# Tuning an antibody against Actinoplanes adenylate cyclase

The target is adenylate cyclase from Actinoplanes: MQRIEVTEDGFTLTVVEEARYSVFGNEVYPRRTSVTEQPWDDIYRIRLTKVDWWPEEPPRICLEVDLTYGEYFEVTEDAEGFGEAVAEICRQVGVPVPDWTAVPDGGLEIL

The starting antibody Fv, numbered sequentially along each chain: VH: EVQLVESGGGLVQPGGSLRLSCAASGFSLGARPTNWVRQAPGKGLEWVGFINSRLRGGTTEYSTSVKGRFTISRDNSKNTLYLQMNSLRAEDTAVYYCARRNLRTRSFFWGQGTLVTVSS VL: DIQMTQSPSSLSASVGDRVTITCRASSSVYLFHWYQQKPGKAPKLLIYDTSNLESGVPSRFSGSGSGTDYTLTISSLQPEDFATYYCQQYYRNLLTFGQGTKLEIK

Structure prediction before any mutation:
């Protein structure tokens, strides 16, 4: 499970990995929660991209966030808070929220 | 409305101290890095230093020309940036600006500046 | 540290002339901007991120460049363009200015 939150401070990405169990019910991998915070000034570029890797499923929208030091992260539209995060990004940048169905194959630059 | 207002400039003797303020409105100073930049009369623009966002722990960096003599701090509750200047020298005479990067244009937005004169 | 070198340091030109100011960085930069400054006033943004005109800036101003070499061009100089012009770079939370180019109108 992923959750994304965007504020005036930047981005908060929360990832929860659920515990995993063997066929005998023993826990083999514990539940983990990690939180990553990225201030706005570390962000180089923000794009919406469209991934069409599953022919029987509709295309998925991803938020690509490039950092100033060459690192990047991606958040899929399945993340909790995705729509609100895109809206807040657009508000902070000062652009209208794009039509997600009109995202071109090369992506749509927000920032 | 986004605004930066510098204050606290004046006349000070060499070896003296002065504290400048930069009051921000329309945005939170703690959300983004904020810089001090100065310009001596008839000279070019010179970066003085910056304080980082609160997510980056408010760390500071300084130009070599002021390191050890100047201190940048921020009071997030008053939305105000400070520049403490110690051991002032004649070459510190300048108009001092606080500056913040505009997210959309990625360029810097300035206040109106405050004049510091270091003279006997 | 990245050093920024502007050329020329000063320039005299006539109304209507095409003026070119260059700026060279000592290494590659992340963001590159041009500012205009008139006497007694704070610097005013002209061109951001290499080639984008700031709102209200006349179309006679243009910017170009990549890597370490950047150019500001005024295609037809006007009397109000008398000013000092600065290039500015930003990389890894540090910013550096060129030394300035003083443009005087004959």
């Amino acid at each position: 499970m992923q959750r994304i939150e965007v504020t005036e401070d930047g981005f908060t990405l929360t990832v929860v990995e659920e515990a995993r169990y063997s066929v005998f019910g023993n826990e083999v991998y514990p539940r983990r929660t990690s939180v990553t915070e990225q201030p706005w000034d570390d962000i180089y570029r923000i794009r919406l991209t469209k991934v069409d890797w599953w022919p029987e499923e509709p295309p998925r929208i991803c938020l690509e966030v490039d950092l100033t030091y060459g690192e990047y992260f991606e958040v899929t539209e399945d993340a909790e808070g995705f729509g609100e995060a895109v809206a807040e990004i657009c508000r902070q940048v000062g652009v209208p929220v794009p039509d997600w169905t009109a995202v071109p194959d090369g992506g749509l630059e927000i920032l | 409305e986004v605004q930066l207002v510098e204050s606290g400039g004046g006349l000070v003797q060499p070896g003296g101290s002065l504290r400048l303020s930069c009051a921000a409105s329309g945005f939170s100073l703690g959300a983004r890095p904020t810089n001090w930049v100065r310009q001596a009369p008839g000279k070019g623009l010179e970066w003085v230093g910056f304080i980082n966002s609160r997510l980056r722990g408010g760390t500071t960096e300084y130009s070599t020309s002021v390191k050890g003599r100047f201190t940048i701090s921020r009071d997030n509750s008053k939305n105000t940036l400070y520049l403490q200047m110690n051991s002032l020298r004649a070459e510190d005479t300048a108009v001092y600006y606080c500056a913040r990067r505009n997210l959309r244009t990625r360029s810097f937005f300035w206040g109106q500046g405050t004049l510091v004169t270091v003279s006997s | 540290d990245i050093q920024m070198t502007q050329s020329p340091s000063s320039l005299s030109a006539s109304v209507g002339d095409r003026v070119t100011i260059t700026c060279r960085a000592s290494s590659s930069v992340y963001l590159f901007h041009w500012y205009q400054q008139k006497p007694g006033k704070a610097p005013k943004l002209l061109i951001y991120d290499t080639s984008n005109l700031e709102s209200g800036v006349p179309s006679r101003f243009s910017g170009s460049g990549s890597g370490t070499d950047y150019t500001l061009t005024i295609s037809s100089l006007q009397p109000e363009d008398f000013a000092t012009y600065y290039c500015q770079q930003y990389y890894r939370n540090l910013l550096t200015f060129g030394q300035g180019t003083k443009l005087e109108i004959k």

Every structure and binding effect described here is predicted by computation, not measured.

## Step 1

The first swaps are heavy-chain S53G/R56E and light-chain Y30F/R92K. Heavy-chain Ser53 grazes target Pro39, while Arg56 rests on that proline and forms a salt bridge with target Asp42. Light-chain Tyr30 lies against target Tyr44 and Thr68, and Arg92 against target Tyr69.

Predicted affinity is far lower, so the starting design remains the incumbent. No reliable binding pose emerges. Glutamate facing Asp42 could turn attraction into repulsion, although the other swaps may contribute.

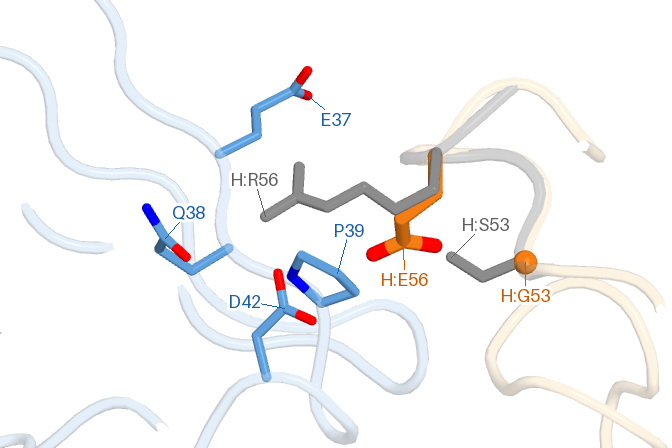
Heavy-chain S53G/R56E laid onto the incumbent's pose, with old side chains gray, new ones orange, and target Glu37, Gln38, Pro39 and Asp42 blue. These views use one predicted model apiece and draw its polar contacts as dashes; some don't hold up in repeat predictions, and the text doesn't count them.

## Step 2

Heavy-chain R32V/R56Y/R101K/R106F replaces four arginines. Arg32 and Arg101 pair with target Asp41, Arg56 pairs with target Asp42, and Arg106 hydrogen-bonds to the target backbone at Tyr44 and Leu111.

The set is predicted to be strongly deleterious and is dropped. The antibody cannot be placed with confidence, plausibly because it loses positive charge opposite the two aspartates.

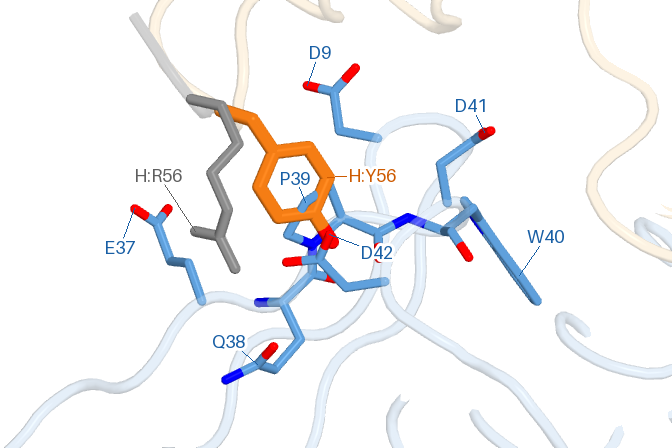
Heavy-chain R56Y overlaid on the incumbent's pose near target Pro39, Asp41 and Asp42.

## Step 3

Next comes heavy-chain S28T/A31T/L103I/R106K. Ser28 skims target Glu8, Ala31 packs against it, and Leu103 sits on target Trp40 and Leu111. Arg106 bonds to the target backbone at Tyr44 and Leu111.

Predicted affinity is higher, and this variant becomes the incumbent. Thr28 hydrogen-bonds to Glu8, Thr31 extends its packing to target Asp9, and Ile103 keeps leucine's partners. Lys106 gives up Leu111 but both bonds to and packs against Tyr44. Light-chain Tyr30 and Arg92 gain contacts with target Tyr69, while heavy-chain Arg104 loses its bond to target Gly94. Threonine's modest extra bulk may suit the Glu8 patch, but no swap can be credited alone.

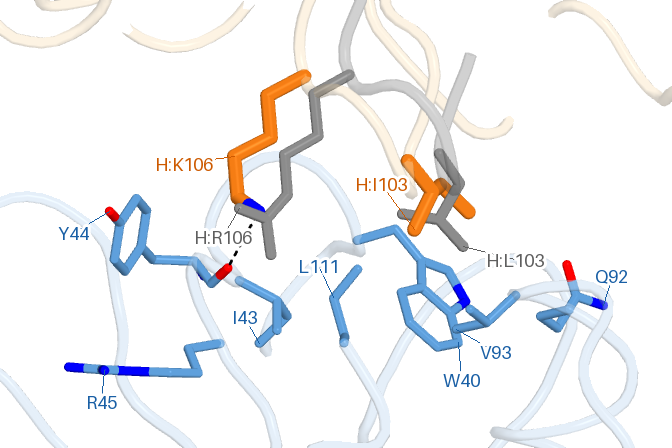
Heavy-chain L103I/R106K with target Trp40, Tyr44 and Leu111.

## Step 4

Light-chain Y30L replaces a CDR-L1 ring that touches target Tyr44, Thr68 and Tyr69.

The swap is predicted to be neutral, and the incumbent stays. Leu30 still covers Tyr44 and Thr68. The light chain sheds contacts with Tyr69 and a hydrogen bond to Tyr44, but its Leu31 settles against Tyr44 and heavy-chain Lys106 reaches target Leu111. These changes may cancel, suggesting that position 30 needs no aromatic ring.

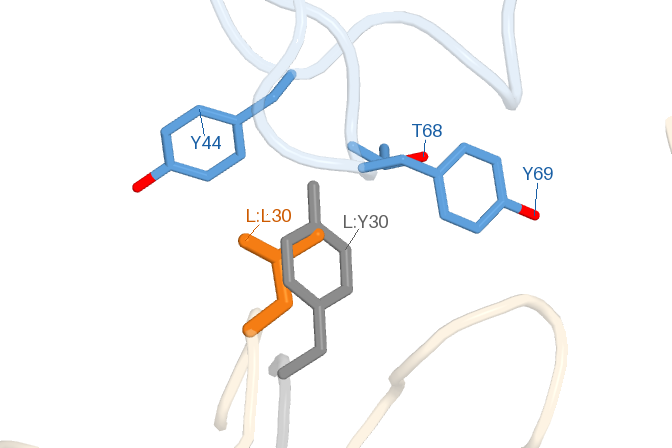
Light-chain Y30L beside target Tyr44, Thr68 and Tyr69.

## Step 5

Heavy-chain L55F enlarges a CDR-H2 leucine nestled against target Asp9 and Pro39.

Predicted affinity is much lower, so leucine is retained. The variant has no dependable pose. Since both residues are hydrophobic, shape is the likely problem: a broad, rigid ring may not fit where a branched chain does.

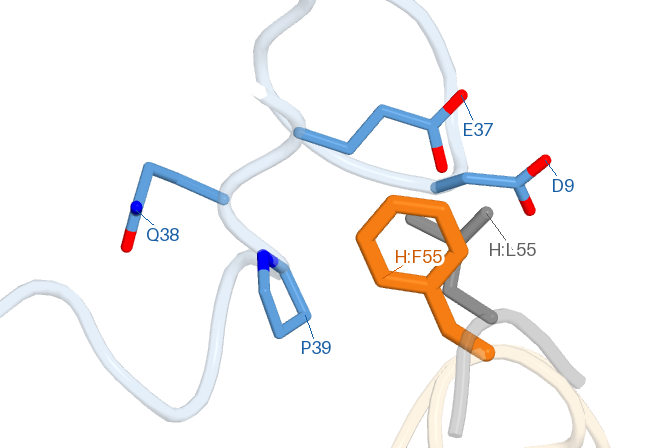
Heavy-chain L55F with target Asp9, Glu37 and Pro39.

## Step 6

In CDR-H1, heavy-chain T31N alters the threonine that leans on target Glu8 and Asp9.

This is predicted to be highly deleterious, and Thr31 stays. No trustworthy complex is available to inspect. Alanine and threonine both fit here, so the site may prefer a compact, methyl-bearing side chain to a longer polar amide.

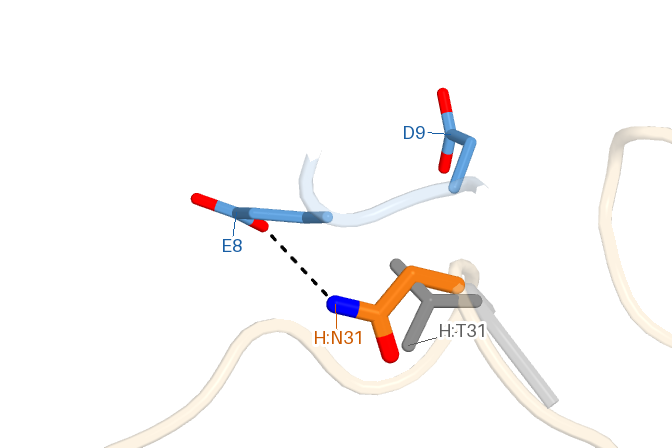
Heavy-chain T31N next to target Glu8 and Asp9.

## Step 7

Heavy-chain R54Y/R101S joins light-chain L31A/R92Y. Heavy-chain Arg54 forms salt bridges with target Glu8 and Asp9, and Arg101 with target Asp41. Light-chain Leu31 brushes target Tyr44, while Arg92 packs against target Tyr69 and bonds to it through its own backbone.

With predicted affinity far lower, the incumbent stands. The pose is uncertain, but removing charged partners from two acidic patches is a reasonable explanation.

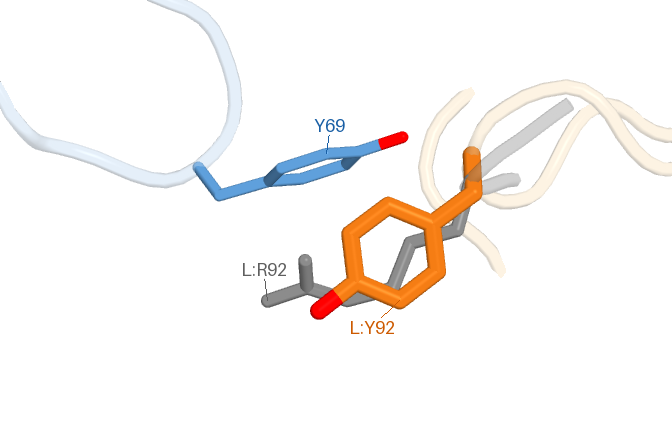
Light-chain R92Y placed on the incumbent's pose beside target Tyr69.

## Step 8

Heavy-chain G30S adds a side chain where glycine only just reaches target Asp9.

Predicted affinity is essentially unchanged, and the swap is not kept. Ser30 finds no lasting partner, and light-chain Tyr90 loses a hydrogen bond to target Asp41. The position appears peripheral enough to tolerate either small residue.

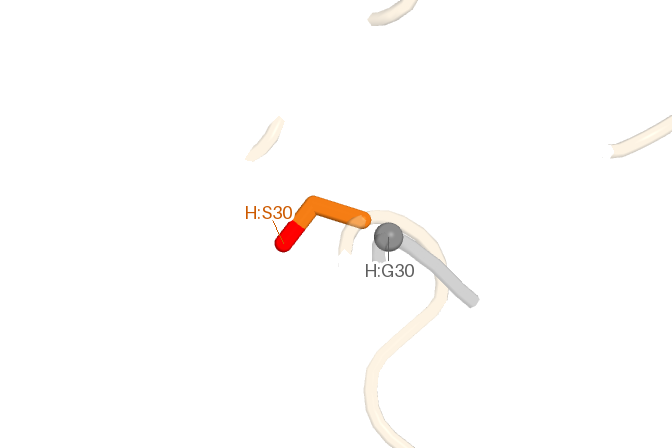
Heavy-chain G30S, with no target residue near enough to draw.

## Step 9

This step combines heavy-chain T31Y/I103Y with light-chain Y91K/R92F. Thr31 contacts target Glu8 and Asp9, Ile103 contacts target Trp40 and Leu111, and both light-chain residues rest on target Tyr69.

The combination is predicted to be severely deleterious and is discarded. It yields no convincing pose. Tyrosine may crowd heavy-chain position 31, in keeping with step 6, though the other swaps could matter as much.

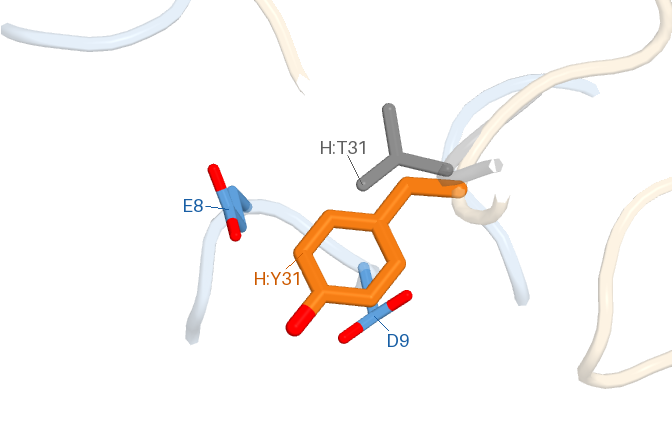
Heavy-chain T31Y superimposed on the incumbent's pose at target Glu8 and Asp9.

## Step 10

Heavy-chain R32A/L55K/R104L comes with light-chain N93F. Arg32 lies on target Trp40, and Leu55 on target Asp9 and Pro39. Arg104 makes only glancing contact with target Val93 and Leu111, as does light-chain Asn93 with target Asp41 and Tyr69.

Predicted affinity is sharply lower, leaving the incumbent in place. The binding geometry is unresolved, so lost packing at heavy-chain positions 32 and 55 is only a suspected cause.

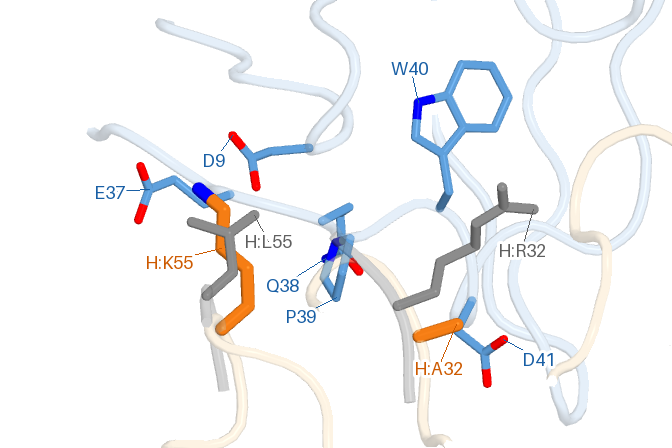
Heavy-chain R32A/L55K laid onto the incumbent's pose near target Asp9, Pro39 and Trp40.

## Step 11

Light-chain Y30L/L31N/Y91F/N93Y changes two loops. Tyr30 covers target Tyr44, Thr68 and Tyr69, and Tyr91 also meets Tyr69. Leu31 grazes target Tyr44, and Asn93 lightly touches target Asp41 and Tyr69.

The swaps are predicted to be beneficial, and all pass into the incumbent. Tyr93 packs against Asp41 and hydrogen-bonds to target Asp42. Leu30 keeps Tyr44 and Thr68, Asn31 stays marginal, Phe91 disengages, and light-chain hydrogen bonds to Tyr44 and Tyr69 disappear. Because Y30L alone is neutral, the longer reach of Tyr93 is an appealing explanation, though it is not tested separately.

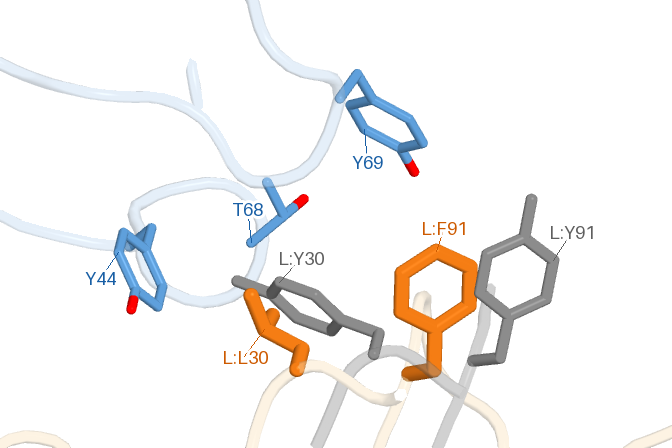
Light-chain Y30L/Y91F with target Tyr44, Thr68 and Tyr69.

## Step 12

Heavy-chain R32K/L55N/R104Y accompanies light-chain R92M. Arg32 packs against target Trp40 and pairs with Asp41, Leu55 spans target Asp9, Glu37 and Pro39, and Arg104 meets target Val93. Light-chain Arg92 rests on target Tyr69.

The variant has far lower predicted affinity and is set aside. No clear pose results. Asparagine is close to leucine in size but polar, so it may fail to reproduce the packing against Pro39.

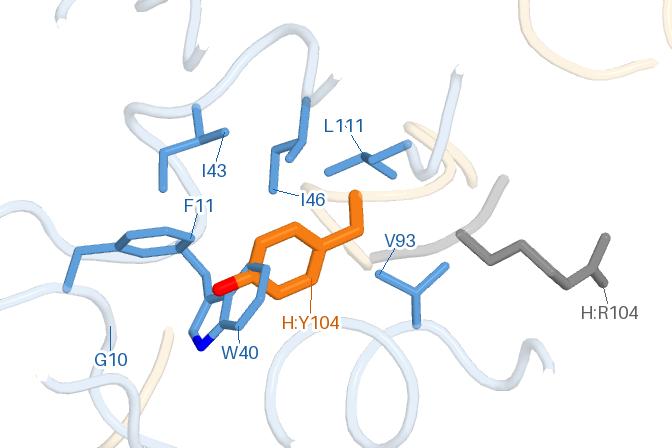
Heavy-chain R104Y overlaid on the incumbent's pose near target Trp40, Val93 and Leu111.

## Step 13

Here heavy-chain T31H/L55S is paired with light-chain R92Y/Y93H. Thr31 touches target Glu8 and Asp9, and Leu55 target Asp9, Glu37 and Pro39. On the light chain, Arg92 meets target Tyr69, and Tyr93 engages target Asp41 and Asp42.

A strongly deleterious effect is predicted, and nothing carries forward. Without a credible pose the cause is uncertain, but both heavy-chain positions have already been sensitive to single swaps.

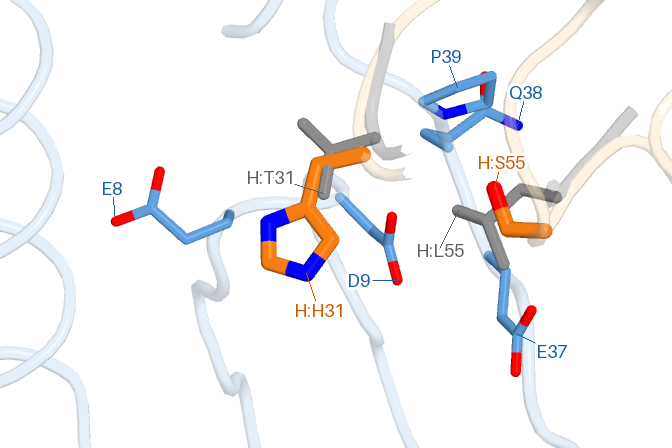
Heavy-chain T31H/L55S with target Glu8, Asp9, Glu37 and Pro39.

## Step 14

Heavy-chain P33T replaces a CDR-H1 proline that presses against target Asp41.

Predicted affinity is higher, making this the new incumbent. Thr33 hydrogen-bonds to Asp41 through both backbone and side chain. Proline has neither a backbone NH nor a hydroxyl, so these new donors probably explain the gain. Heavy-chain Arg32 and Arg101 lose their salt bridges to Asp41 and gain bonds to the target backbone at Glu8 and Ile43, respectively. Heavy-chain Ile103 lets go of target Leu111.

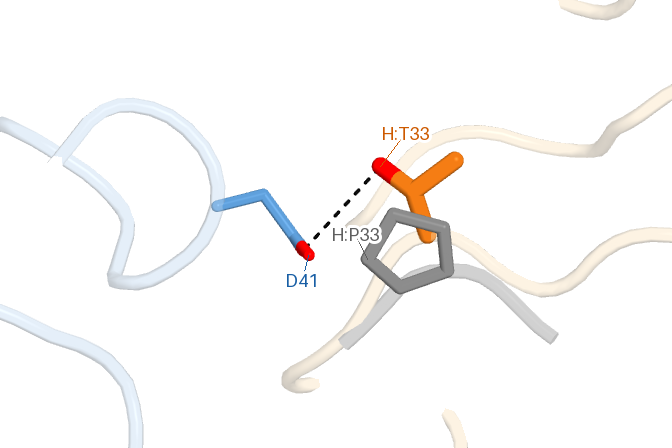
Heavy-chain P33T beside target Asp41.

## Step 15

Heavy-chain T33D/S53T/L55F is tried with light-chain R92K. Thr33 bonds to target Asp41, Ser53 skims target Pro39, and Leu55 covers target Asp9, Glu37 and Pro39. Light-chain Arg92 contacts target Tyr69.

The incumbent holds, as predicted affinity is much lower. The complex cannot be modelled reliably. Asp33 would be expected to repel Asp41, and L55F is already costly alone.

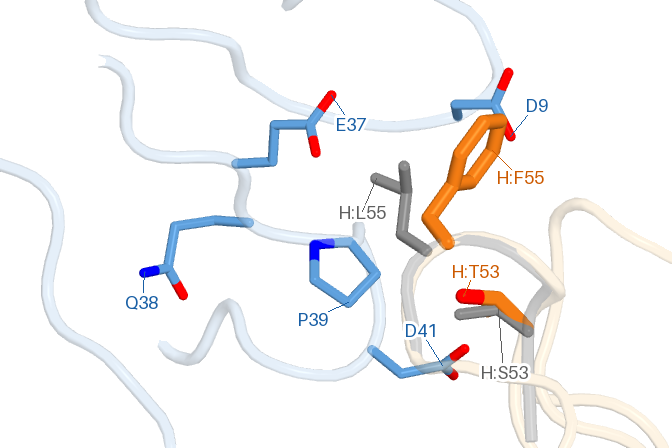
Heavy-chain S53T/L55F placed on the incumbent's pose near target Asp9, Pro39 and Asp41.

## Step 16

The swaps are heavy-chain T28P/R32S and light-chain R92N/Y93E. Thr28 and Arg32 both hydrogen-bond to target Glu8, and Arg32 also lies on target Trp40. Light-chain Arg92 touches target Tyr69, and Tyr93 target Asp41 and Asp42.

Together they are predicted to be strongly deleterious and are rejected. Pro28, unable to donate hydrogen bonds, hardly touches Glu8. Ser32 bonds to Asp41 but leaves Trp40, and neither light-chain replacement holds a contact. Lost donors and a glutamate near two aspartates probably both contribute.

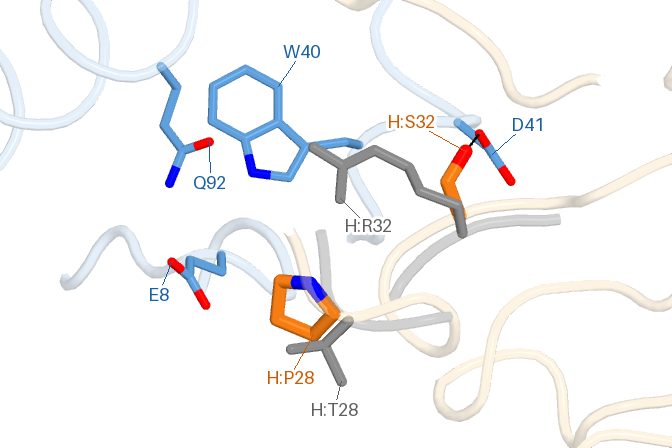
Heavy-chain T28P/R32S with target Glu8, Trp40 and Asp41.

## Step 17

Heavy-chain F27E/L55A/R104L joins light-chain Y93G. Phe27 brushes target Glu8, and Arg104 target Val93 and Leu111. Leu55 packs against target Asp9, Glu37 and Pro39, while light-chain Tyr93 engages target Asp41 and Asp42.

Predicted affinity is far lower, and the incumbent is kept. Ala55 scarcely reaches leucine's partners, Leu104 remains marginal, and Glu27 and Gly93 make no stable contact. Heavy-chain Thr28 loses its bonds to Glu8, although Arg54 gains a salt bridge there. Shortening two packing side chains likely leaves gaps.

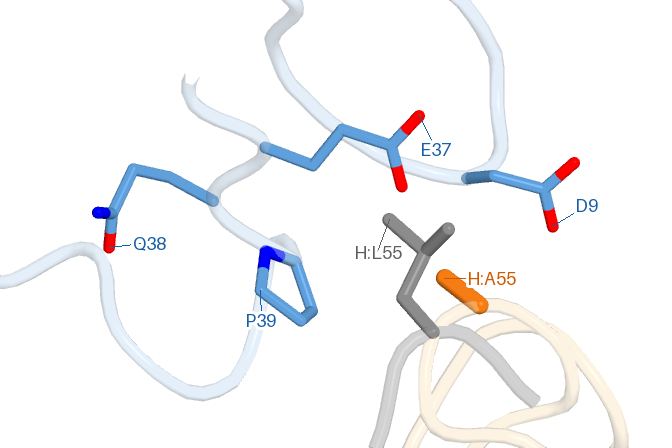
Heavy-chain L55A opposite target Asp9, Glu37 and Pro39.

## Step 18

Heavy-chain R32K/T33N/R101Y comes with light-chain R92F. Arg32 contacts target Glu8 and Trp40, Thr33 bonds to target Asp41, and Arg101 bonds to the target backbone at Asp41 and Ile43. Light-chain Arg92 lies on target Tyr69.

The set is predicted to be deleterious and is not adopted. Lys32, Asn33 and Phe92 preserve their predecessors' contacts, whereas Tyr101 merely packs against Asp41. Losing arginine's bonds to the backbone is the most visible candidate cause.

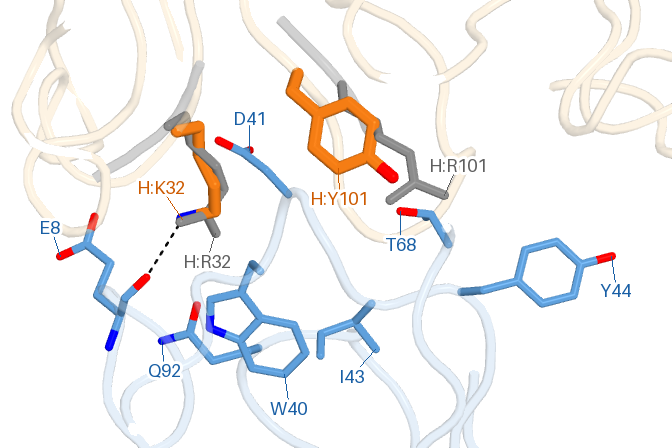
Heavy-chain R32K/R101Y with target Glu8, Trp40, Asp41 and Ile43.

## The resulting design

The best design overall is the incumbent from step 14: VH: EVQLVESGGGLVQPGGSLRLSCAASGFTLGTRTTNWVRQAPGKGLEWVGFINSRLRGGTTEYSTSVKGRFTISRDNSKNTLYLQMNSLRAEDTAVYYCARRNIRTKSFFWGQGTLVTVSS VL: DIQMTQSPSSLSASVGDRVTITCRASSSVLNFHWYQQKPGKAPKLLIYDTSNLESGVPSRFSGSGSGTDYTLTISSLQPEDFATYYCQQYFRYLLTFGQGTKLEIK

It carries heavy-chain S28T/A31T/P33T/L103I/R106K and light-chain Y30L/L31N/Y91F/N93Y. Its predicted affinity is far higher than that of the starting design, and its interface is modelled with moderate confidence.

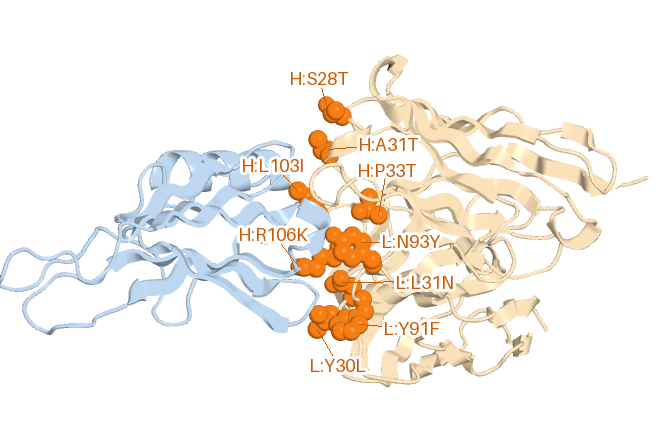
The whole final complex, with the target pale blue, the antibody pale orange and side chains that differ from the start as orange spheres.

## What this target wants from a binder

The predictions favor hydrogen-bond donors and positive charge around two acidic patches. At target Glu8 and Asp9, that means heavy-chain Thr28, Arg32 and Arg54, beside a compact residue such as Thr31. At target Asp41 and Asp42, it means heavy-chain Thr33, Arg56 and Arg101, plus light-chain Tyr93. Only the gain from Thr33 is isolated by a single swap.

They also favor well-sized packing groups: heavy-chain Leu55 on target Pro39, heavy-chain Ile103 on target Trp40, and light-chain Arg92 on target Tyr69. Target Tyr44 is covered by heavy-chain Lys106 and light-chain Asn31 and Leu30, where tyrosine serves about as well as leucine.

The clearest things to avoid are phenylalanine at heavy-chain position 55 and asparagine at heavy-chain position 31. Combined swaps also argue, less directly, against shrinking Leu55 or making it polar, adding acids opposite the target's acids, and stripping away the arginines that face them.